# Side-chain choices in a helical minibinder for a bacterial porin

The starting design is a 65-residue minibinder that lays two helices against the β-strands of its target, a porin family protein from Gammaproteobacteria. All structures and binding outcomes here come from computation, and none has been measured.

Target sequence: MRNKKVKTIRILSMVITSLLVSVHQPVFAQPNNVGMSLGIGSMHVDDAASNDETNTSWTGAIEYERRFYPSFAVKVSGHMGNASSVKTKEIGEATTSERDVDYKAISLSAVGYYALSQNHELYLSAGVNGNNVKMDPKSGTSTDKDGVGYTVQAGWQYHFNKRTALQVSMQRLGLEDIDINTANIGVTVSF

Starting design: DDEDREDLLEAVRIMLAALKIMKKIVEKAKEENEDNEDLKKVFKKMIEFLDGMLEIFSSIEEALQ

Predicted structure:
């Protein structure tokens, strides 16, 4: 039987210590980051009544990140994108249905950084999102659903200077009834 | 406060330059893939997104000047 009071105290102590370390060690003189990214990849529609299907999808994102210390940041991102002519084939049928899928999401992520050198970092992020997914089939009823999902990202960041960095990454967005996997390029500006 | 505003203005100007470069890259990718209808649609949407972001950041720049 676990002692939740002790774990809560340890978690709070970790949070307070992280805040104090962030104030004490301004390794990044400009801890605020604004970023934009574009990605291209595939969308997979989760439908229990049909075989899986994918089509080319894109994502655009605007992001704000606060780097609390060299290895750790928290990021808020707005995402949007679509895939056209996403095909589904119902089990046991010869016909294919097509749909246009549009999505939007807001995510909150934790980001871990690992410095390879002075200008190169690897990073991993994981987070949760609130999302809206609209599906507009060629025939039939459109759907518009809200959901809660996840995001996972792994990438490389190159610092041109102390202000500007390039990001290259792979991202998975888990949304309501769809999954989106993209390769992304982005730019961040620090202040 | 004036120092903070000038820092943000510099950041916005850098982002505008980056967005213009990203748009040129996507426009070239679209041009090189004109025979692929799925990719053409994707690149068109990406350009529309970039144009929207350019408009937003330009408005922010004007407000900060």
């Amino acid at each position: 039987m676990r002692n939740k009071k002790v774990k809560t105290i340890r978690i709070l102590s970790m949070v307070i210590t992280s805040l104090l370390v962030s104030v004490h060690q301004p390794v990044f003189a400009q801890p605020n980051n604004v970023g934009m990214s574009l990605g291209i990849g595939s969308m997979h529609v989760d439908d229990a009544a049909s075989n899986d299907e994918t089509n080319t999808s894109w994502t655009g994102a605007i992001e704000y990140e606060r780097r609390f210390y060299p290895s750790f940041a928290v990021k808020v991102s707005g995402h949007m994108g679509n895939a056209s002519s996403v095909k589904t084939k119902e089990i046991g049928e010869a016909t294919t249905s097509e749909r246009d899928v549009d999505y939007k999401a807001i995510s909150l992520s934790a980001v871990g950084y690992y410095a390879l050198s002075q200008n190169h970092e690897l990073y991993l992020s994981a987070g949760v999102n609130g999302n809206n997914v609209k599906m507009d089939p060629k025939s039939g009823t459109s759907t518009d659903k809200d959901g809660v999902g996840y995001t996972v990202q792994a990438g490389w960041q190159y610092h041109f200077n102390k202000r500007t960095a390039l990001q290259v990454s792979m991202q998975r967005l888990g949304l309501e009834d769809i999954d989106i996997n993209t390769a992304n390029i982005g730019v961040t500006v620090s202040f | 406060d004036d120092e903070d505003r000038e820092d943000l203005l510099e950041a916005v100007r850098i982002m505008l330059a980056a967005l213009k470069i990203m748009k040129k890259i996507v426009e070239k990718a679209k041009e090189e893939n004109e025979d692929n209808e799925d990719l053409k649609k994707v690149f068109k949407k990406m350009i529309e997104f970039l144009d929207g972001m350019l408009e937003i950041f330009s408005s922010i720049e004007e407000a900060l000047q």

The interface is mostly hydrophobic. Along binder helix 1, L8, A11, I14 and A18 cover the target strand carrying V187, V189 and F191, while M15, L19 and M22 reach the strand running from V34 to L38. Binder D7 and E10 form salt bridges with R163 in a target loop.

On binder helix 2, V42, F43, K45, M46, F49 and L50 gather over the patch around target L38, I40 and W58. Farther along, binder F57 meets target V34 and I62. Each variant is made from the running best, initially this design, and compared with it.

## F49T

With F49T, the design is predicted to bind far worse. Binder F49, in the middle of helix 2, spreads its ring across target M36, L38, W58, G60, A61 and M80. With threonine there, the complex cannot be modelled with confidence.

A glycine such as target G60 leaves a low spot on a sheet that a large ring can cover. Threonine is short and partly polar, and probably cannot fill that space. The starting design remains the running best.

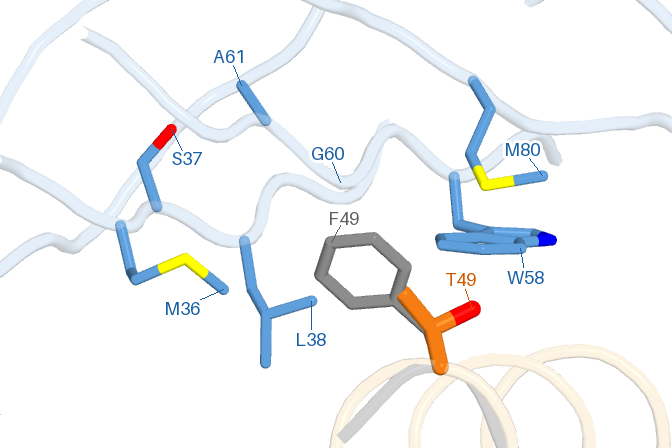
F49T laid onto the earlier design's pose near target M36, L38, W58, G60 and M80, with the old side chain gray, the new one orange and target residues blue. In every panel, a dashed line is a polar contact in that particular model; the discussion ignores those that don't recur across predictions.

## F57L

The F57L variant is expected to be a weaker binder. Late in helix 2, phenylalanine bridges target V34 and I62, whereas leucine touches M36 instead. Elsewhere, binder L8 loses target F191, while binder D7 and I14 gain contacts with target R163 and T164, respectively.

Leucine is still hydrophobic, so the likely problem is reach and shape: it does not span the neighboring strands as the ring does. F57 stays.

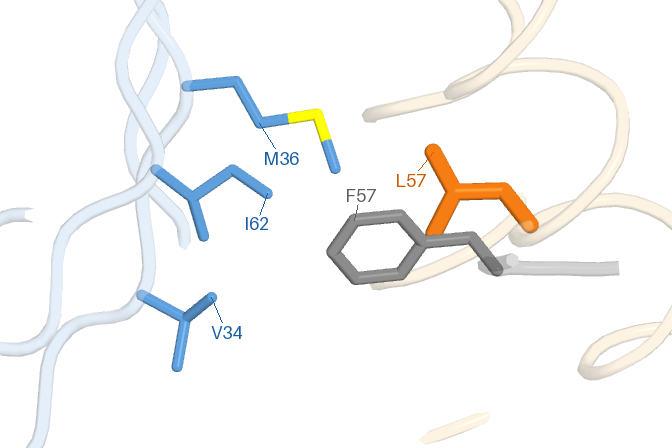
F57L with target V34, M36 and I62.

## F43Y

Adding a hydroxyl through F43Y gives a design that is predicted to bind worse. Either ring at this helix 2 position rests against target I40, and the variant even adds a contact between binder L39 and target T56.

The contacts do not explain the loss. One possibility is that the hydroxyl gives up water without finding a hydrogen-bond partner. The substitution is dropped.

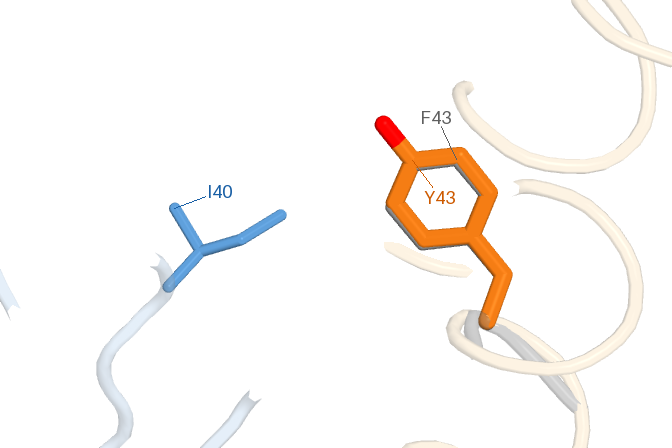
F43Y beside target I40, with the old binder laid onto the new pose.

## V26M

V26M is predicted to bind about as well as the running best. Valine at this helix 1 position only grazes target L38, and the longer methionine settles against it.

Binder M22, M46, F49 and L50 already contact that leucine, so further coverage may add little. The starting design is kept.

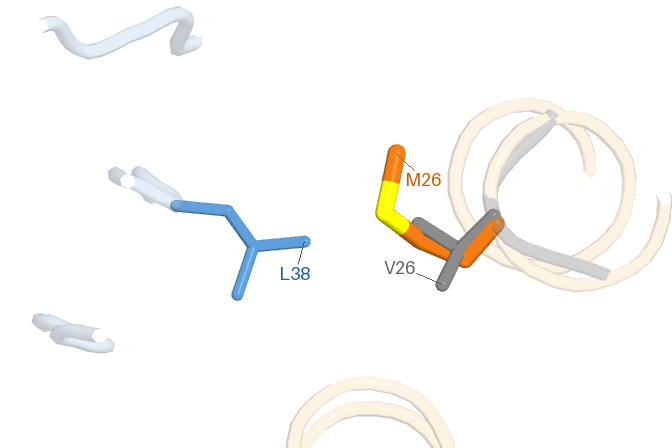
V26M beside target L38, with the old binder laid onto the new pose.

## D7W

A weaker binder is expected from D7W. The aspartate near the start of helix 1 loses its salt bridge with target R163, and tryptophan lies against R163 and F191 instead. Binder I14 gains target T164, binder M15 gains target V189, and binder D38 forms a hydrogen bond to target N55. However, binder F57 loses target I62.

The bulky ring may shift the binder enough to loosen the far end of helix 2, besides removing a polar partner for the arginine. D7 is retained.

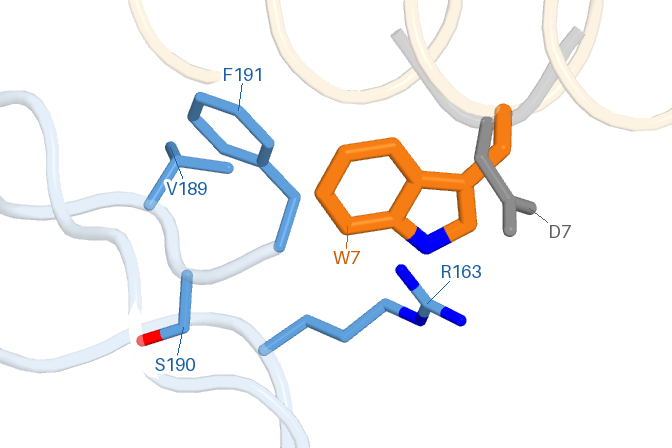
D7W with target R163, V189, S190 and F191, the old binder laid onto the new pose.

## V42A

V42A is expected to make a stronger binder. Valine on helix 2 contacts target I40, T56 and W58, and alanine keeps only W58. Other binder residues gain partners: L39 reaches target I40, I14 reaches target T164, and M15 reaches target V189.

A smaller side chain may let the helices sit more comfortably on the sheet. Alanine also favors helix formation more than β-branched valine does. This variant becomes the running best.

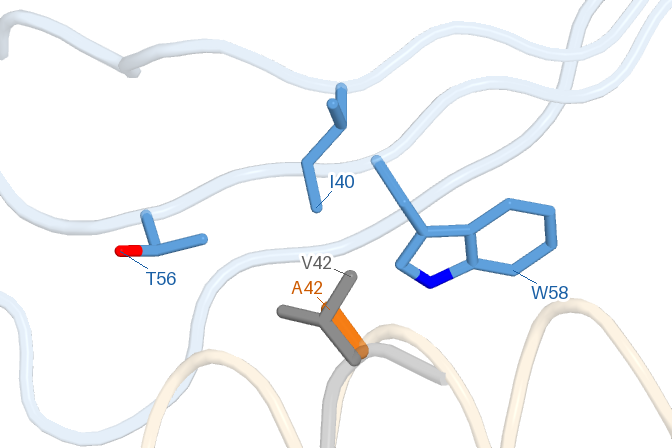
V42A with target I40, T56 and W58.

## M46H

The design carrying M46H is predicted to bind better than the running best. Like methionine, histidine at this helix 2 position lies against target L38 and W58, but it also forms a hydrogen bond to the backbone of target G39. Binder A42 switches from target W58 to I40, and binder I14 loses target T164.

Glycine has no side chain to shield its backbone. Histidine plausibly suits this spot because its flat ring preserves the packing while a ring nitrogen supplies a polar contact. M46H joins V42A in the running best.

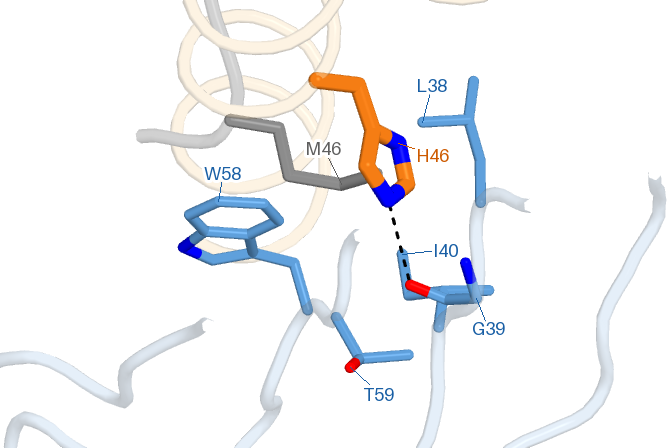
M46H with target L38, G39, I40, W58 and T59.

## K45I

K45I is expected to be a much weaker binder. Lysine on helix 2 lies against target W58, and the isoleucine variant yields no reliable bound arrangement, so its contacts cannot be compared.

Lysine can run its flexible carbon chain along an aromatic ring while keeping its charge in water. Shorter, branched isoleucine may be unable to match that fit, despite being more hydrophobic. K45 stays.

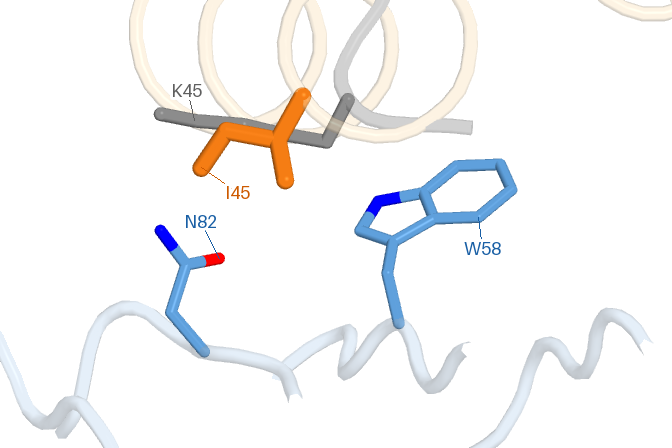
K45I with target W58 and N82.

## A42G

Trimming position 42 further, with A42G, gives a variant predicted to bind far worse. Alanine's methyl group meets target I40 in the running best, while glycine merely brushes target W58. Binder H46 gains a hydrogen bond to the backbone of target T59, which evidently does not compensate.

Glycine removes the methyl and tends to destabilize helices. Taken with the valine result, this suggests that the position needs a small side chain that supports the helix. A42 is kept.

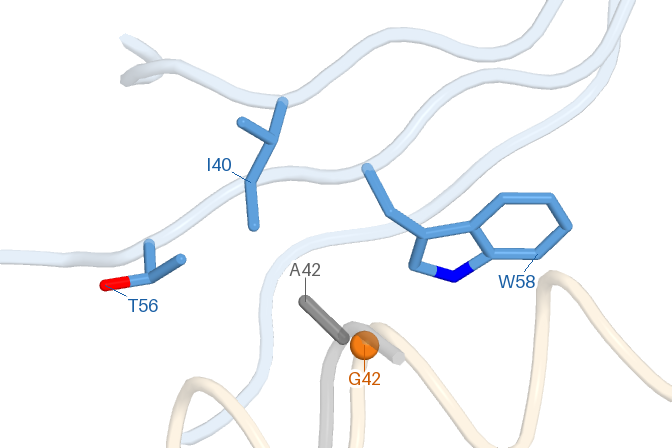
A42G with target I40, T56 and W58.

## F49N

With F49N, the design is expected to be a far weaker binder. The phenylalanine's broad contact with the target patch around M36, L38, W58 and M80 is removed, and no dependable pose emerges for the asparagine variant.

Asparagine, like threonine, is smaller and more polar than phenylalanine. Both results point to a need for a large nonpolar surface, although they do not separate size from polarity. The running best keeps F49.

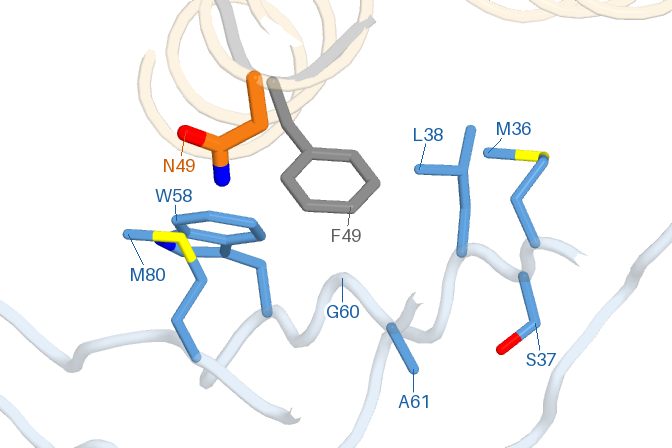
F49N laid onto the earlier design's pose near target M36, L38, W58, G60 and M80.

## L50A

The L50A variant is predicted to bind worse. Leucine on helix 2 contacts target M36 and L38, whereas alanine makes no consistent contact with the target. Binder M22 gains target I185, and binder M15 loses target V187.

Unlike position 42, this position appears to need length to reach the sheet, and alanine probably leaves a gap. L50 is retained.

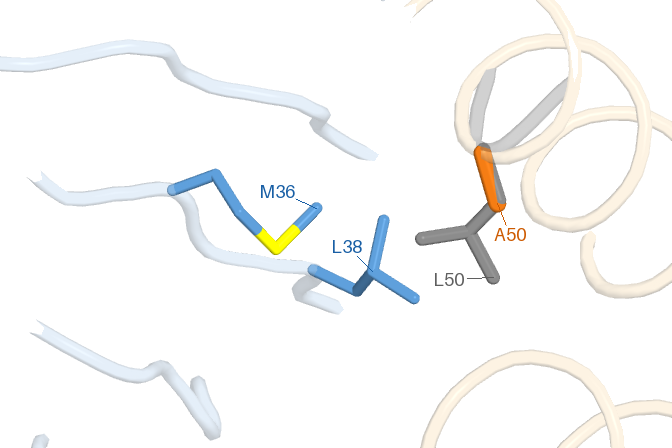
L50A with target M36 and L38.

## I14Y

I14Y is expected to produce a weaker binder. Isoleucine on helix 1 rests on target V189, and tyrosine keeps that contact while extending to target R163 and T164. Binder M22 gains target V187, but a backbone hydrogen bond between binder D7 and target R163 disappears.

The larger ring may disturb the polar contacts around the arginine, so touching more of the target need not help. I14 stays.

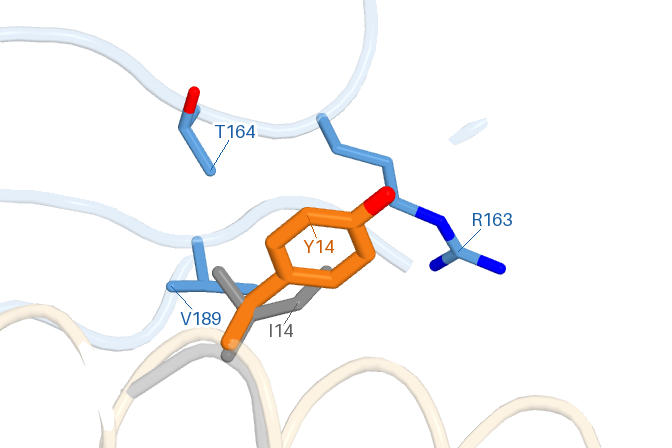
I14Y with target R163, T164 and V189.

## L8R

With L8R, the design is predicted to bind better. In the running best, this helix 1 leucine contacts target L19, L20 and F191. Arginine keeps L20 and F191 and adds hydrogen bonds to the backbone of target L20 and V23, where a target helix gives way to a loop. Binder E55 now meets I9 of that helix, and binder I56 meets its I9 and L12. The backbone hydrogen bond between binder D7 and target R163 is lost.

Arginine's carbon chain can preserve nonpolar contact while its tip donates hydrogen bonds to carbonyls left free at a helix end. This may help hold the target helix alongside the binder. L8R is carried forward with V42A and M46H.

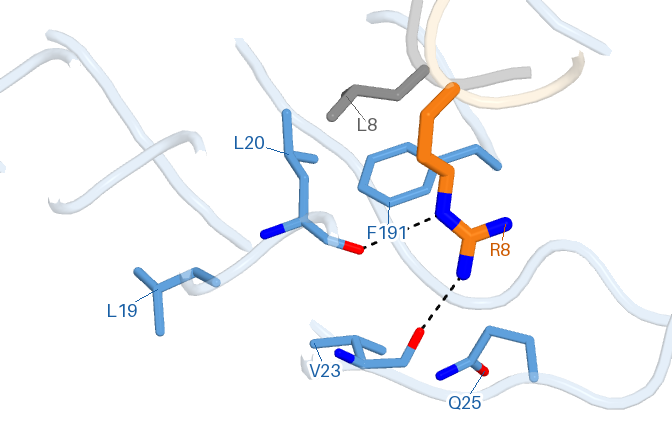
L8R with target L19, L20, V23, Q25 and F191.

## I56F

I56F leaves predicted binding essentially unchanged. Isoleucine on helix 2 contacts target I9, L12 and S13, with a backbone hydrogen bond to S13. Phenylalanine meets target I62 on the sheet instead. Binder R8 loses its hydrogen bonds to target L20 and V23, and binder E55 loses target I9.

The new contact may offset these losses, or the contacts with the target helix may matter less than they appear to. This leaves the explanation for L8R uncertain. The running best keeps I56.

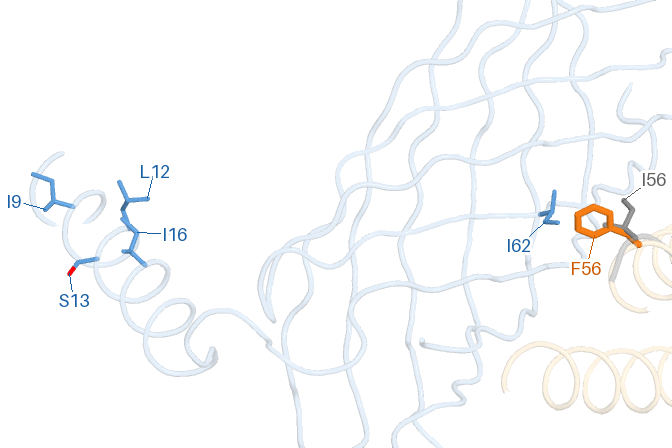
I56F with target I9, L12, S13, I16 and I62.

## D7N

The D7N variant is expected to be neither a stronger nor a weaker binder. The salt bridge with target R163 gives way to hydrogen bonds with target Q30 and R163, including a backbone hydrogen bond to the latter. Binder I56 loses target I9 and L12.

Asparagine is tolerated where tryptophan, in an earlier design, is not, suggesting that small size and polarity matter more here than charge. D7 remains in the running best.

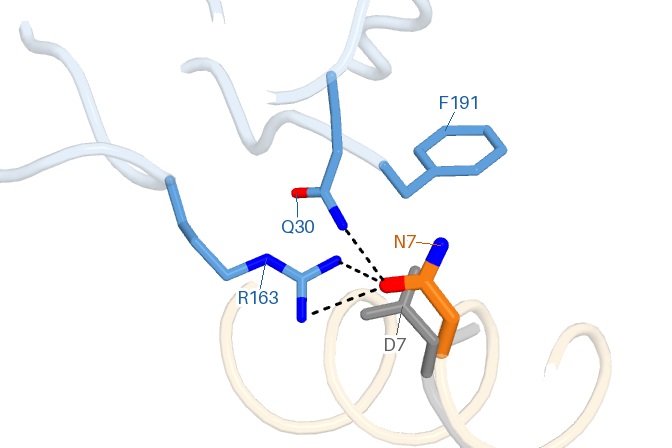
D7N with target Q30, R163 and F191.

## The final design

The best design overall carries L8R, V42A and M46H. It is predicted to bind far better than the starting design, and its interface is modelled with confidence.

Final sequence: DDEDREDRLEAVRIMLAALKIMKKIVEKAKEENEDNEDLKKAFKKHIEFLDGMLEIFSSIEEALQ

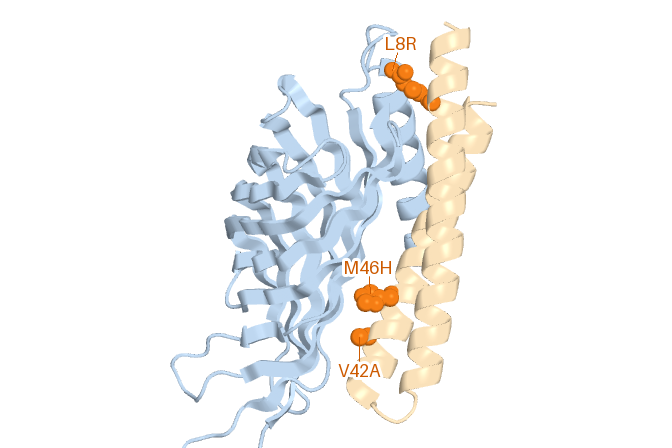
The whole final complex, with the target pale blue, the binder pale orange and the side chains that differ from the start shown as orange spheres.

## What this target wants from a binder

The predictions favor a hydrophobic core on binder helix 2: phenylalanine at 49 over the patch around target G60, leucine at 50 against target M36 and L38, and phenylalanine at 57 across target V34 and I62. Nearby, they favor phenylalanine over tyrosine at 43, flexible lysine at 45 beside target W58, and alanine over both valine and glycine at 42.

Polar groups are favored where they find partners, as with histidine at binder position 46 beside the target G39 backbone and arginine at binder position 8 near target L20 and V23. Binder position 7 suits a small polar residue facing target R163, and position 14 suits isoleucine against target V189. Larger side chains tried at binder positions 26 and 56 bring no predicted gain.

The changes to avoid, by these predictions, are smaller residues at binder positions 49, 50 and 57, bulky rings at 7 and 14, isoleucine at 45 and glycine at 42.